The nanobody in this case covers a patch of the bacterial YCII protein where a β-strand runs beside helices and a short loop. The surface mixes exposed backbone, aromatic and aliphatic side chains, and charges of both signs. All structures and binding outcomes here are in silico predictions, not measurements.

Target sequence: MKFAVIIEYGPDKQEVKAHHPAHREYLHRFLENGQLRAAGSFAEDAGSLWILDAEGADAVDKIVKSHPYVKAGVLSKWEIWPMAFWMAQEAMDAS

Starting nanobody: QVQLVESGGGSVQAGGSLRLSCAASGVIPSIERMGWFRQAPGKQREFVAAIDLGDGSKYYADSVKGRFTITRDNAKNTMYLQMDSLKPEDTAVYYCNALAAGSYYSYEIYWGQGTQVTVSS

The predicted pose of the binder on its target:
């Protein structure tokens, strides 16, 4: 099942930037294991969107709570939404 | 809205102790975790300690483990940080935060205004 994780960065954009290498490394693990189906950043450093394939919302919850941004307290808010339908261009994944 | 107010900051000499408090007030839906972070001049904000309000689990940064103790008073919605064996390197503004859970996997992080801790050599 796919889940949308919608993330709002906190007001201290320099602290978010300081943790960006750890963030990329963390997400790369889930890209490599096939769970991270898509990820993107919102304009103006507002936040990001992750699409994760997982067994349930509790599994996604654990993944998000272990993320470097959450551990560092640089986020204002995040939400996990179960997806009933999604469509993506297969060639972009190239996995 | 959750409001967090830190208190207990001040100046002490090296080897001394301070006790920080963080009181949570306002409309408090479900706080899952409270924690302390600090920021020294010219440095990144760093994690210090946290407590999970569900099972009482406590987490500490390696730099403070054995010297700092986090506790909570559920009746007062207050978290404490006991800081012992203070070093000049502990000088920073200390911030408390809270992770609040809303409906269906919705989370917000609230921050206090900060309290200054100064440790003189």

Residues are numbered sequentially along each chain, not by an antibody scheme. The binder's CDR3 pairs with the target strand through backbone hydrogen bonds: Tyr105 to Ile80, Tyr107 to Trp78, and Ile109 to Ser76. Both tyrosines also reach a target helix, with Tyr105 hydrogen-bonding to Asp58, and Tyr107 to Asp61 and Lys65. Each mutant is made from, and compared with, the best design so far, called the incumbent.

## Mutant 1

Given Glu32Trp/Asp52Glu/Leu99Ile/Ser106Arg, the binder is predicted to bind better. In CDR1, Trp32 trades a salt bridge with target Lys65 for broad contact with Lys65, Val70 and Trp78. In CDR3, Arg106 lies against target Glu79 and Trp81, where serine only grazed the strand. Ile99 keeps leucine's contact with Trp78, and position 52 stays off the interface. Binder Arg33 gains a hydrogen bond to the Val70 backbone, while Trp111 leaves target Gly73. The larger side chains plausibly bury more surface, but no mutation can be credited alone. All four are carried forward.

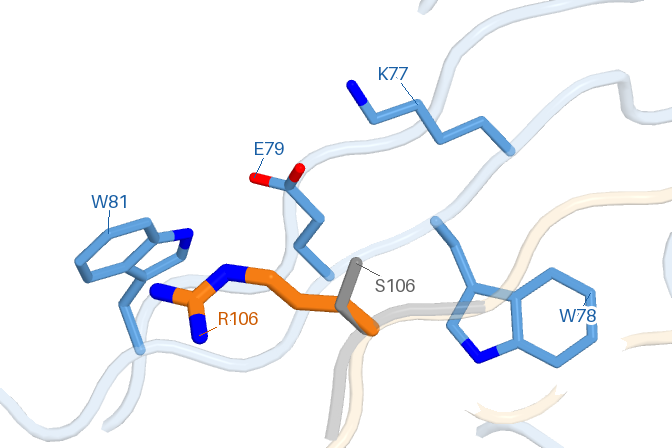
Ser106Arg beside Lys77, Trp78, Glu79 and Trp81, with the old side chain gray, the new one orange and target residues blue. Here and below, any dashes link polar atoms that lie close in one sampled model; the text goes by what most predictions agree on, which may be fewer bonds.

## Mutant 2

Tyr105Met is annotated as affinity-reducing in the prediction. Methionine keeps the backbone pairing and still touches target Ala57, Asp61 and Ile80, but it has no hydroxyl to offer Asp58. Binder Arg33 also loses its hydrogen bond. Nonpolar bulk apparently replaces only part of what tyrosine supplies, and Tyr105 stays.

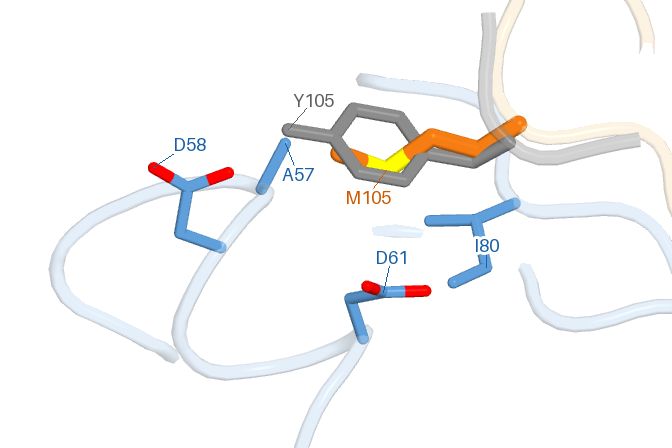
Tyr105Met among target Ala57, Asp58, Asp61 and Ile80.

## Mutant 3

Relative to the incumbent, Tyr104Ile/Arg106Trp is predicted to strongly disfavor complex formation. Tyr104 only brushed target Ile80, whereas Arg106 rested on Glu79 and Trp81. The mutant cannot be placed reliably, so its contacts are unknown. Losing a positive charge beside Glu79 is one possible cause, and the pair is dropped.

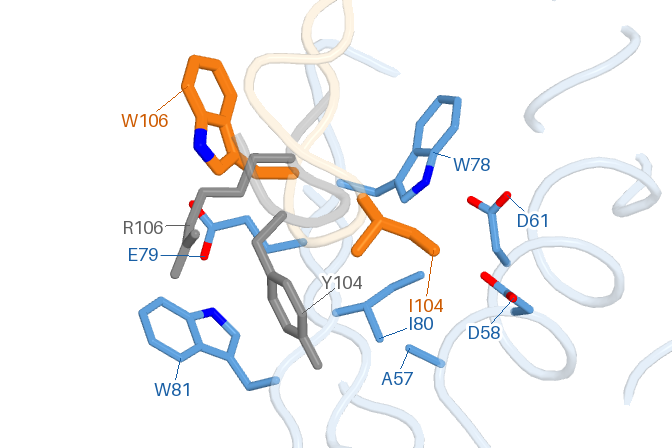
Arg106Trp and Tyr104Ile, shown with target residues including Glu79, Ile80 and Trp81.

## Mutant 4

The model estimates that Ile99Trp/Arg106Val greatly diminishes binding. No dependable pose emerges. Tryptophan may crowd the spot where Ile99 met target Trp78, and valine has neither arginine's reach nor its charge, but the effects cannot be separated. Neither mutation is kept.

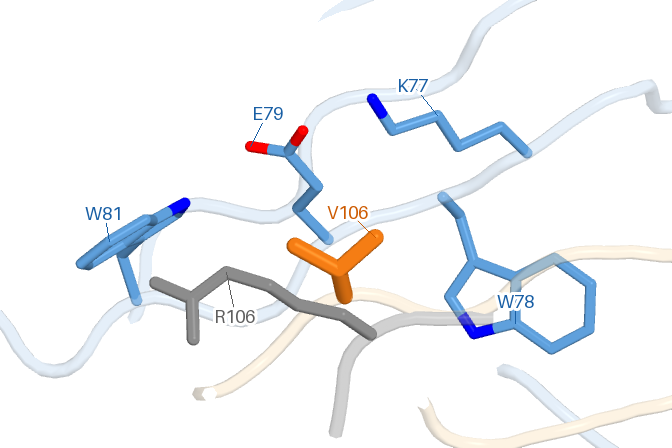
Arg106Val beside target Lys77, Trp78, Glu79 and Trp81.

## Mutant 5

Ile109Val versus the incumbent: the predicted advantage goes to the mutant. Valine, also β-branched and suited to a strand, preserves the backbone hydrogen bond and contact with target Ser76 while giving up Leu75 and Trp78. The contacts do not explain why the smaller residue does better. Val109 joins the incumbent.

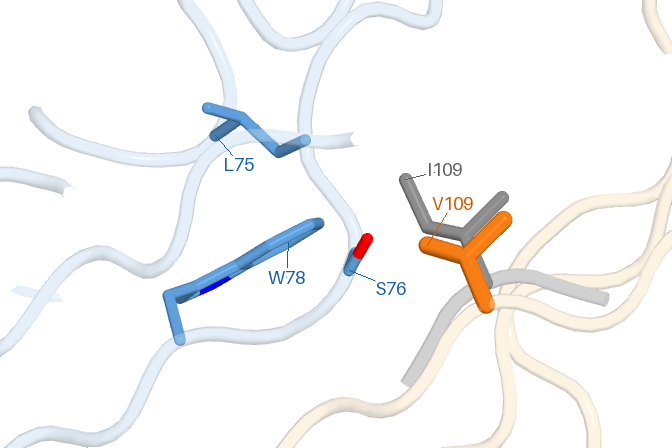
Ile109Val near target Leu75, Ser76 and Trp78.

## Mutant 6

Ile99Pro/Tyr105Asp/Arg106Gly/Tyr107Phe makes the predicted interaction much weaker. The binding mode becomes uncertain, leaving only chemical inference. Aspartate would bring negative charge toward target Asp58 and Asp61, phenylalanine lacks the hydroxyl that bonded to Asp61 and Lys65, and proline and glycine could disturb the CDR3 backbone. The incumbent stands.

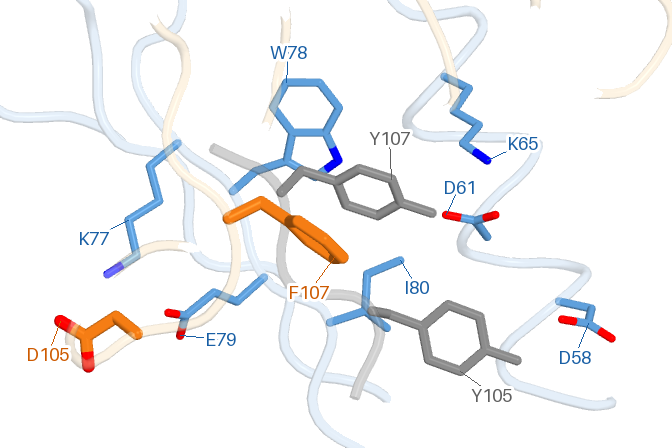
Tyr105Asp and Tyr107Phe laid onto the earlier design's pose, near target Asp58, Asp61, Lys65, Trp78 and Ile80.

## Mutant 7

With Trp32Asp/Arg33Thr/Asp55Ser/Ile99Leu, the binder will likely bind worse, by prediction. Asp32 forms a salt bridge with target Lys65 but abandons Val70 and Trp78, and Thr33 loses arginine's bond to the Val70 backbone. Leu99 still meets Trp78, and position 55 makes no lasting contact. An exposed ion pair may be poor compensation for the lost CDR1 contacts. The set is discarded.

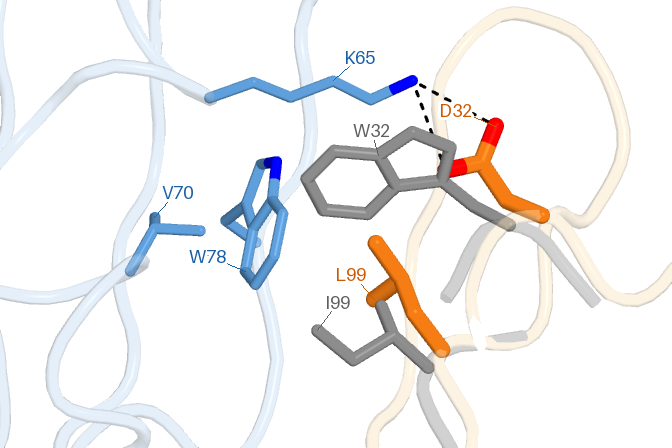
Trp32Asp and Ile99Leu with target Lys65, Val70 and Trp78.

## Mutant 8

The computed annotation for Trp32Glu/Arg33Thr/Ile99Gln/Tyr104Pro is strongly affinity-reducing. Again an acid at 32 pairs with target Lys65, and CDR1 lets go of Val70 and Trp78. Gln99 still touches Trp78, though with a polar side chain, and Pro104 loses a faint contact with Ile80 and may constrain the loop. Binder Glu108 gains contact with target Lys77, evidently too little to compensate. Nothing is retained.

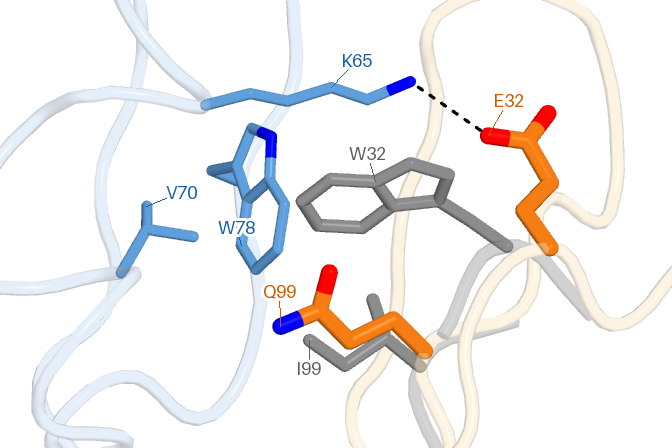
Trp32Glu and Ile99Gln facing target Lys65, Val70 and Trp78.

## Mutant 9

In the model, Tyr105Ser seems to disfavor complex formation heavily. Serine keeps its backbone bond and contact with target Ile80, but falls short of Ala57, Asp58 and Asp61 on the helix. Binder Glu108 again picks up Lys77. This single mutation suggests that a hydroxyl needs the ring that carries it across to the helix. Tyrosine remains.

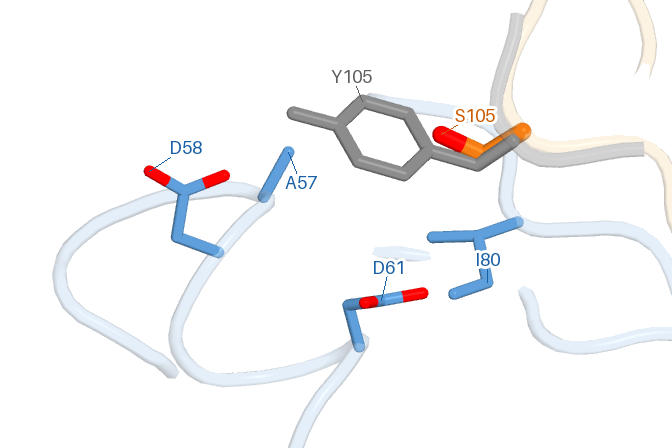
Tyr105Ser with target Ala57, Asp58, Asp61 and Ile80.

## Mutant 10

Arg33Tyr/Arg106Glu/Tyr107Ala/Glu108Lys is estimated to diminish binding sharply. There is no trustworthy complex to inspect. The charge reversals would set Glu106 by target Glu79 and Lys108 by target Lys77, both potentially repulsive. Alanine removes the ring that spanned Asp61, Lys65 and Trp78, and the arginine that bonded to Val70 is gone too. The incumbent is unchanged.

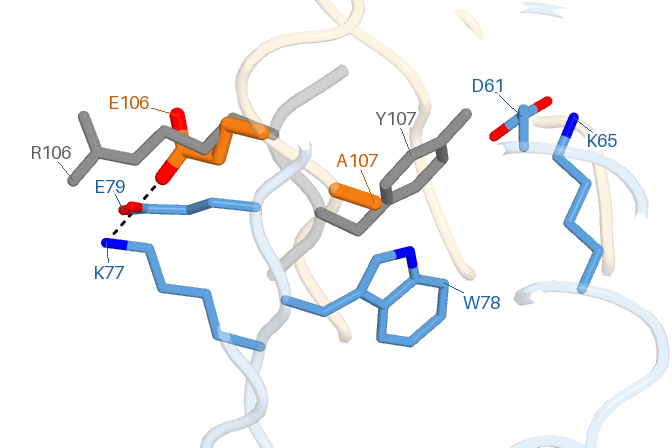
Tyr107Ala and Arg106Glu near target Asp61, Lys65, Lys77, Trp78 and Glu79.

## Mutant 11

Between Trp32Tyr/Tyr105Thr/Tyr107Phe/Val109Ile and the incumbent, the prediction favors the incumbent by a wide margin. The mutant finds no convincing pose. Isoleucine at 109 was compatible with docking earlier, so suspicion falls on the shortened side chain at 105, the missing hydroxyl at 107 and the smaller ring at 32. All four mutations are set aside.

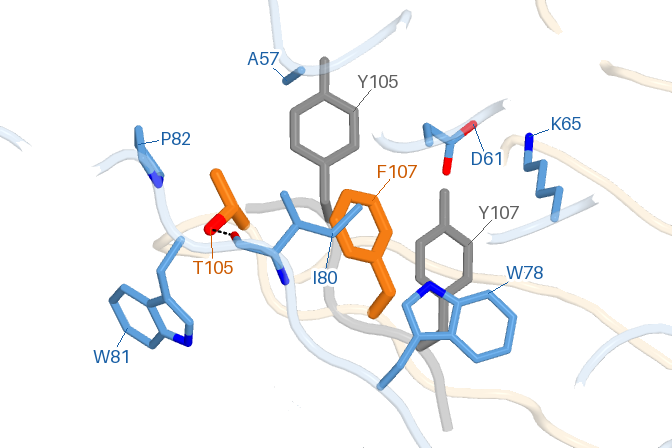
Tyr105Thr and Tyr107Phe, shown with target residues including Ala57, Asp61, Lys65, Trp78 and Ile80.

## Mutant 12

Relative to the incumbent, Ala101Glu/Gly102Ile makes the modelled interaction stronger. Neither CDR3 position touches the target consistently, before or after, so contacts offer no explanation. Replacing glycine might stiffen the loop ahead of its pairing segment, but that is conjecture. Both mutations are carried forward.

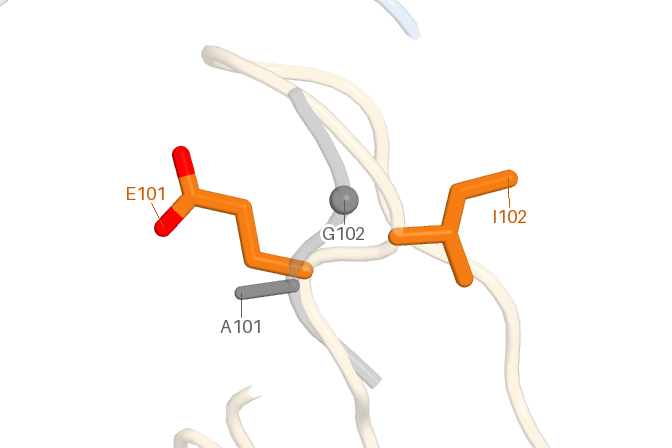
Ala101Glu and Gly102Ile, with no target residue close enough to be drawn.

## Mutant 13

If given Trp32Asp/Leu53Val/Asp55Ser/Tyr105Gly, the binder is expected to bind worse. Asp32 holds only target Lys65, and Gly105 keeps only the backbone bond to Ile80. Binder Tyr107 also stops resting against Asp61, while the CDR2 positions remain clear of the target. Removing the two rings probably accounts for the loss, though it is milder than for serine at 105 alone, which the contacts do not explain. The mutant is not adopted.

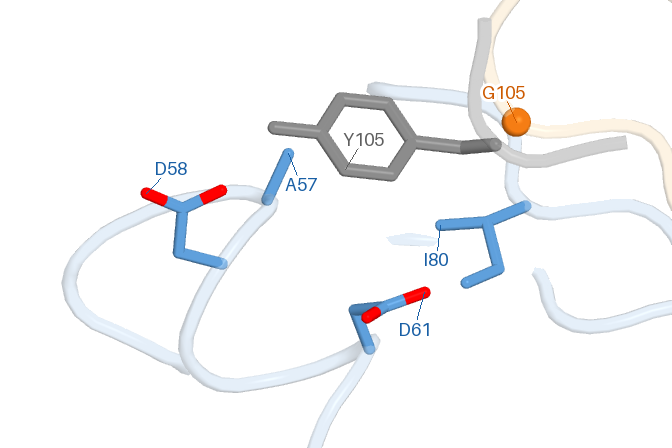
Tyr105Gly beside target Ala57, Asp58, Asp61 and Ile80.

## Mutant 14

Trp32Tyr/Tyr105Val/Arg106Tyr/Glu108Gln is annotated as severely affinity-reducing in the model. Its placement is unresolved. Valine is presumably too short to bridge strand and helix as Tyr105 did, the ring at 32 shrinks, and positions 106 and 108 lose charges complementary to target Glu79 and Lys77. The incumbent stays.

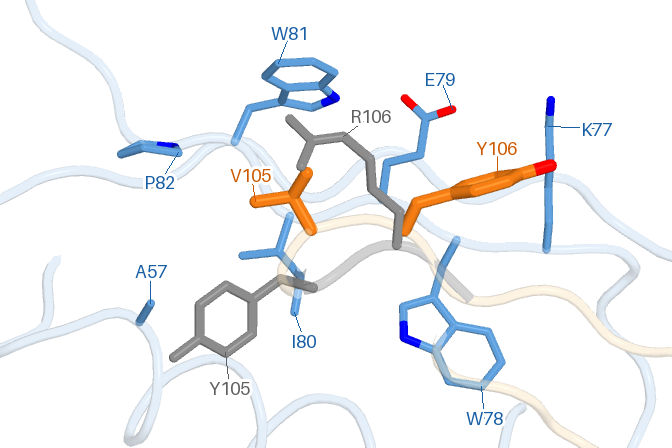
Tyr105Val and Arg106Tyr, shown with target residues including Ala57, Glu79, Ile80 and Trp81.

## Mutant 15

Ile28Val/Arg33Thr/Ile99Gln/Ala100Val is predicted to disfavor complex formation. Positions 28 and 100 stay away from the target, and Thr33 gives up what is now only a light touch on target Val70 and Lys71. Gln99 maintains contact with Trp78, although an amide may suit that ring less than a hydrocarbon does. These modest changes single out no cause, and none is kept.

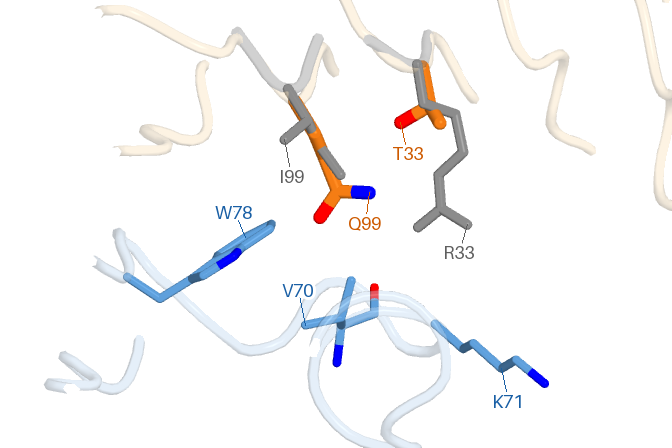
Ile99Gln and Arg33Thr near target Val70, Lys71 and Trp78.

## Mutant 16

The model estimates that Trp32Asp/Arg33Thr/Glu52Asn/Tyr105Gly cuts binding substantially. As in mutant 13, Asp32 is left with target Lys65, Gly105 has only its backbone bond, and Tyr107 eases off Asp61. Here Arg33's slight contact also disappears, while position 52 still makes none. The strand pairing survives, but apparently cannot make up for the missing side chains. The mutant is rejected.

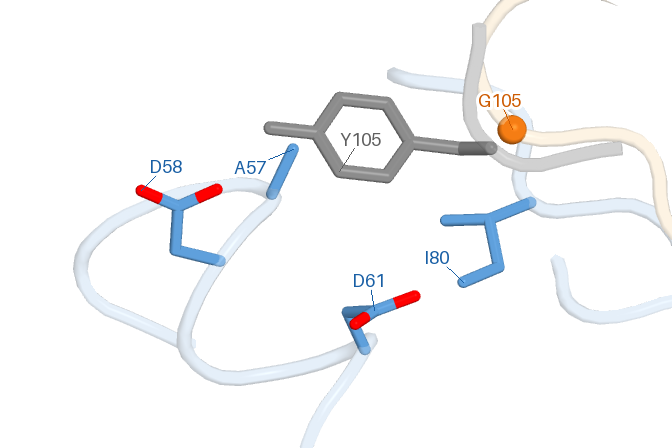
Tyr105Gly opposite target Ala57, Asp58, Asp61 and Ile80.

## What the target asks of a binder

The best design is mutant 12, which carries Glu32Trp/Asp52Glu/Leu99Ile/Ala101Glu/Gly102Ile/Ser106Arg/Ile109Val. It is predicted to bind far better than the starting nanobody, with a confidently modelled interface.

Final sequence: QVQLVESGGGSVQAGGSLRLSCAASGVIPSIWRMGWFRQAPGKQREFVAAIELGDGSKYYADSVKGRFTITRDNAKNTMYLQMDSLKPEDTAVYYCNAIAEISYYRYEVYWGQGTQVTVSS

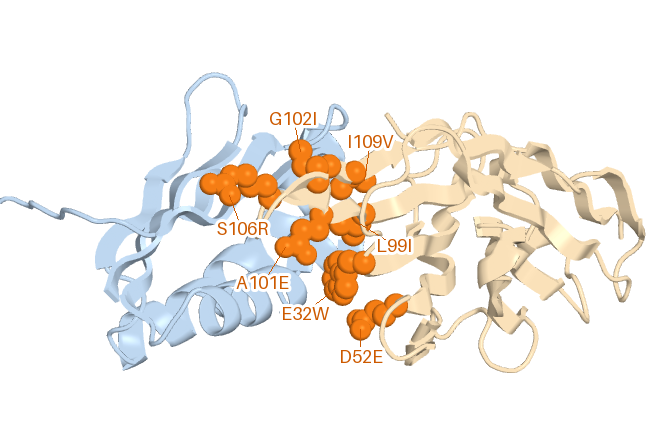
The whole final complex, with the target pale blue, the binder pale orange and side chains that differ from the start as orange spheres.

The predictions favor a CDR3 that pairs with the target's Ser76, Trp78 and Ile80 while extending rings toward the helix. Tyrosine at binder position 105 has the clearest support, combining reach with a hydroxyl for Asp58. At 109, valine is preferred to isoleucine.

Other preferences rest on combined mutations and are less certain: Tyr107 for target Asp61 and Lys65, Trp32 across Lys65, Val70 and Trp78, an aliphatic residue at 99 against Trp78, Arg106 beside Glu79, and Glu108 beside Lys77. The Glu101/Ile102 pair helps without direct contact.

The predictions argue against shortening either tyrosine or removing its hydroxyl, exchanging Trp32 for a salt bridge, and neutralizing or reversing the charges that face the target strand.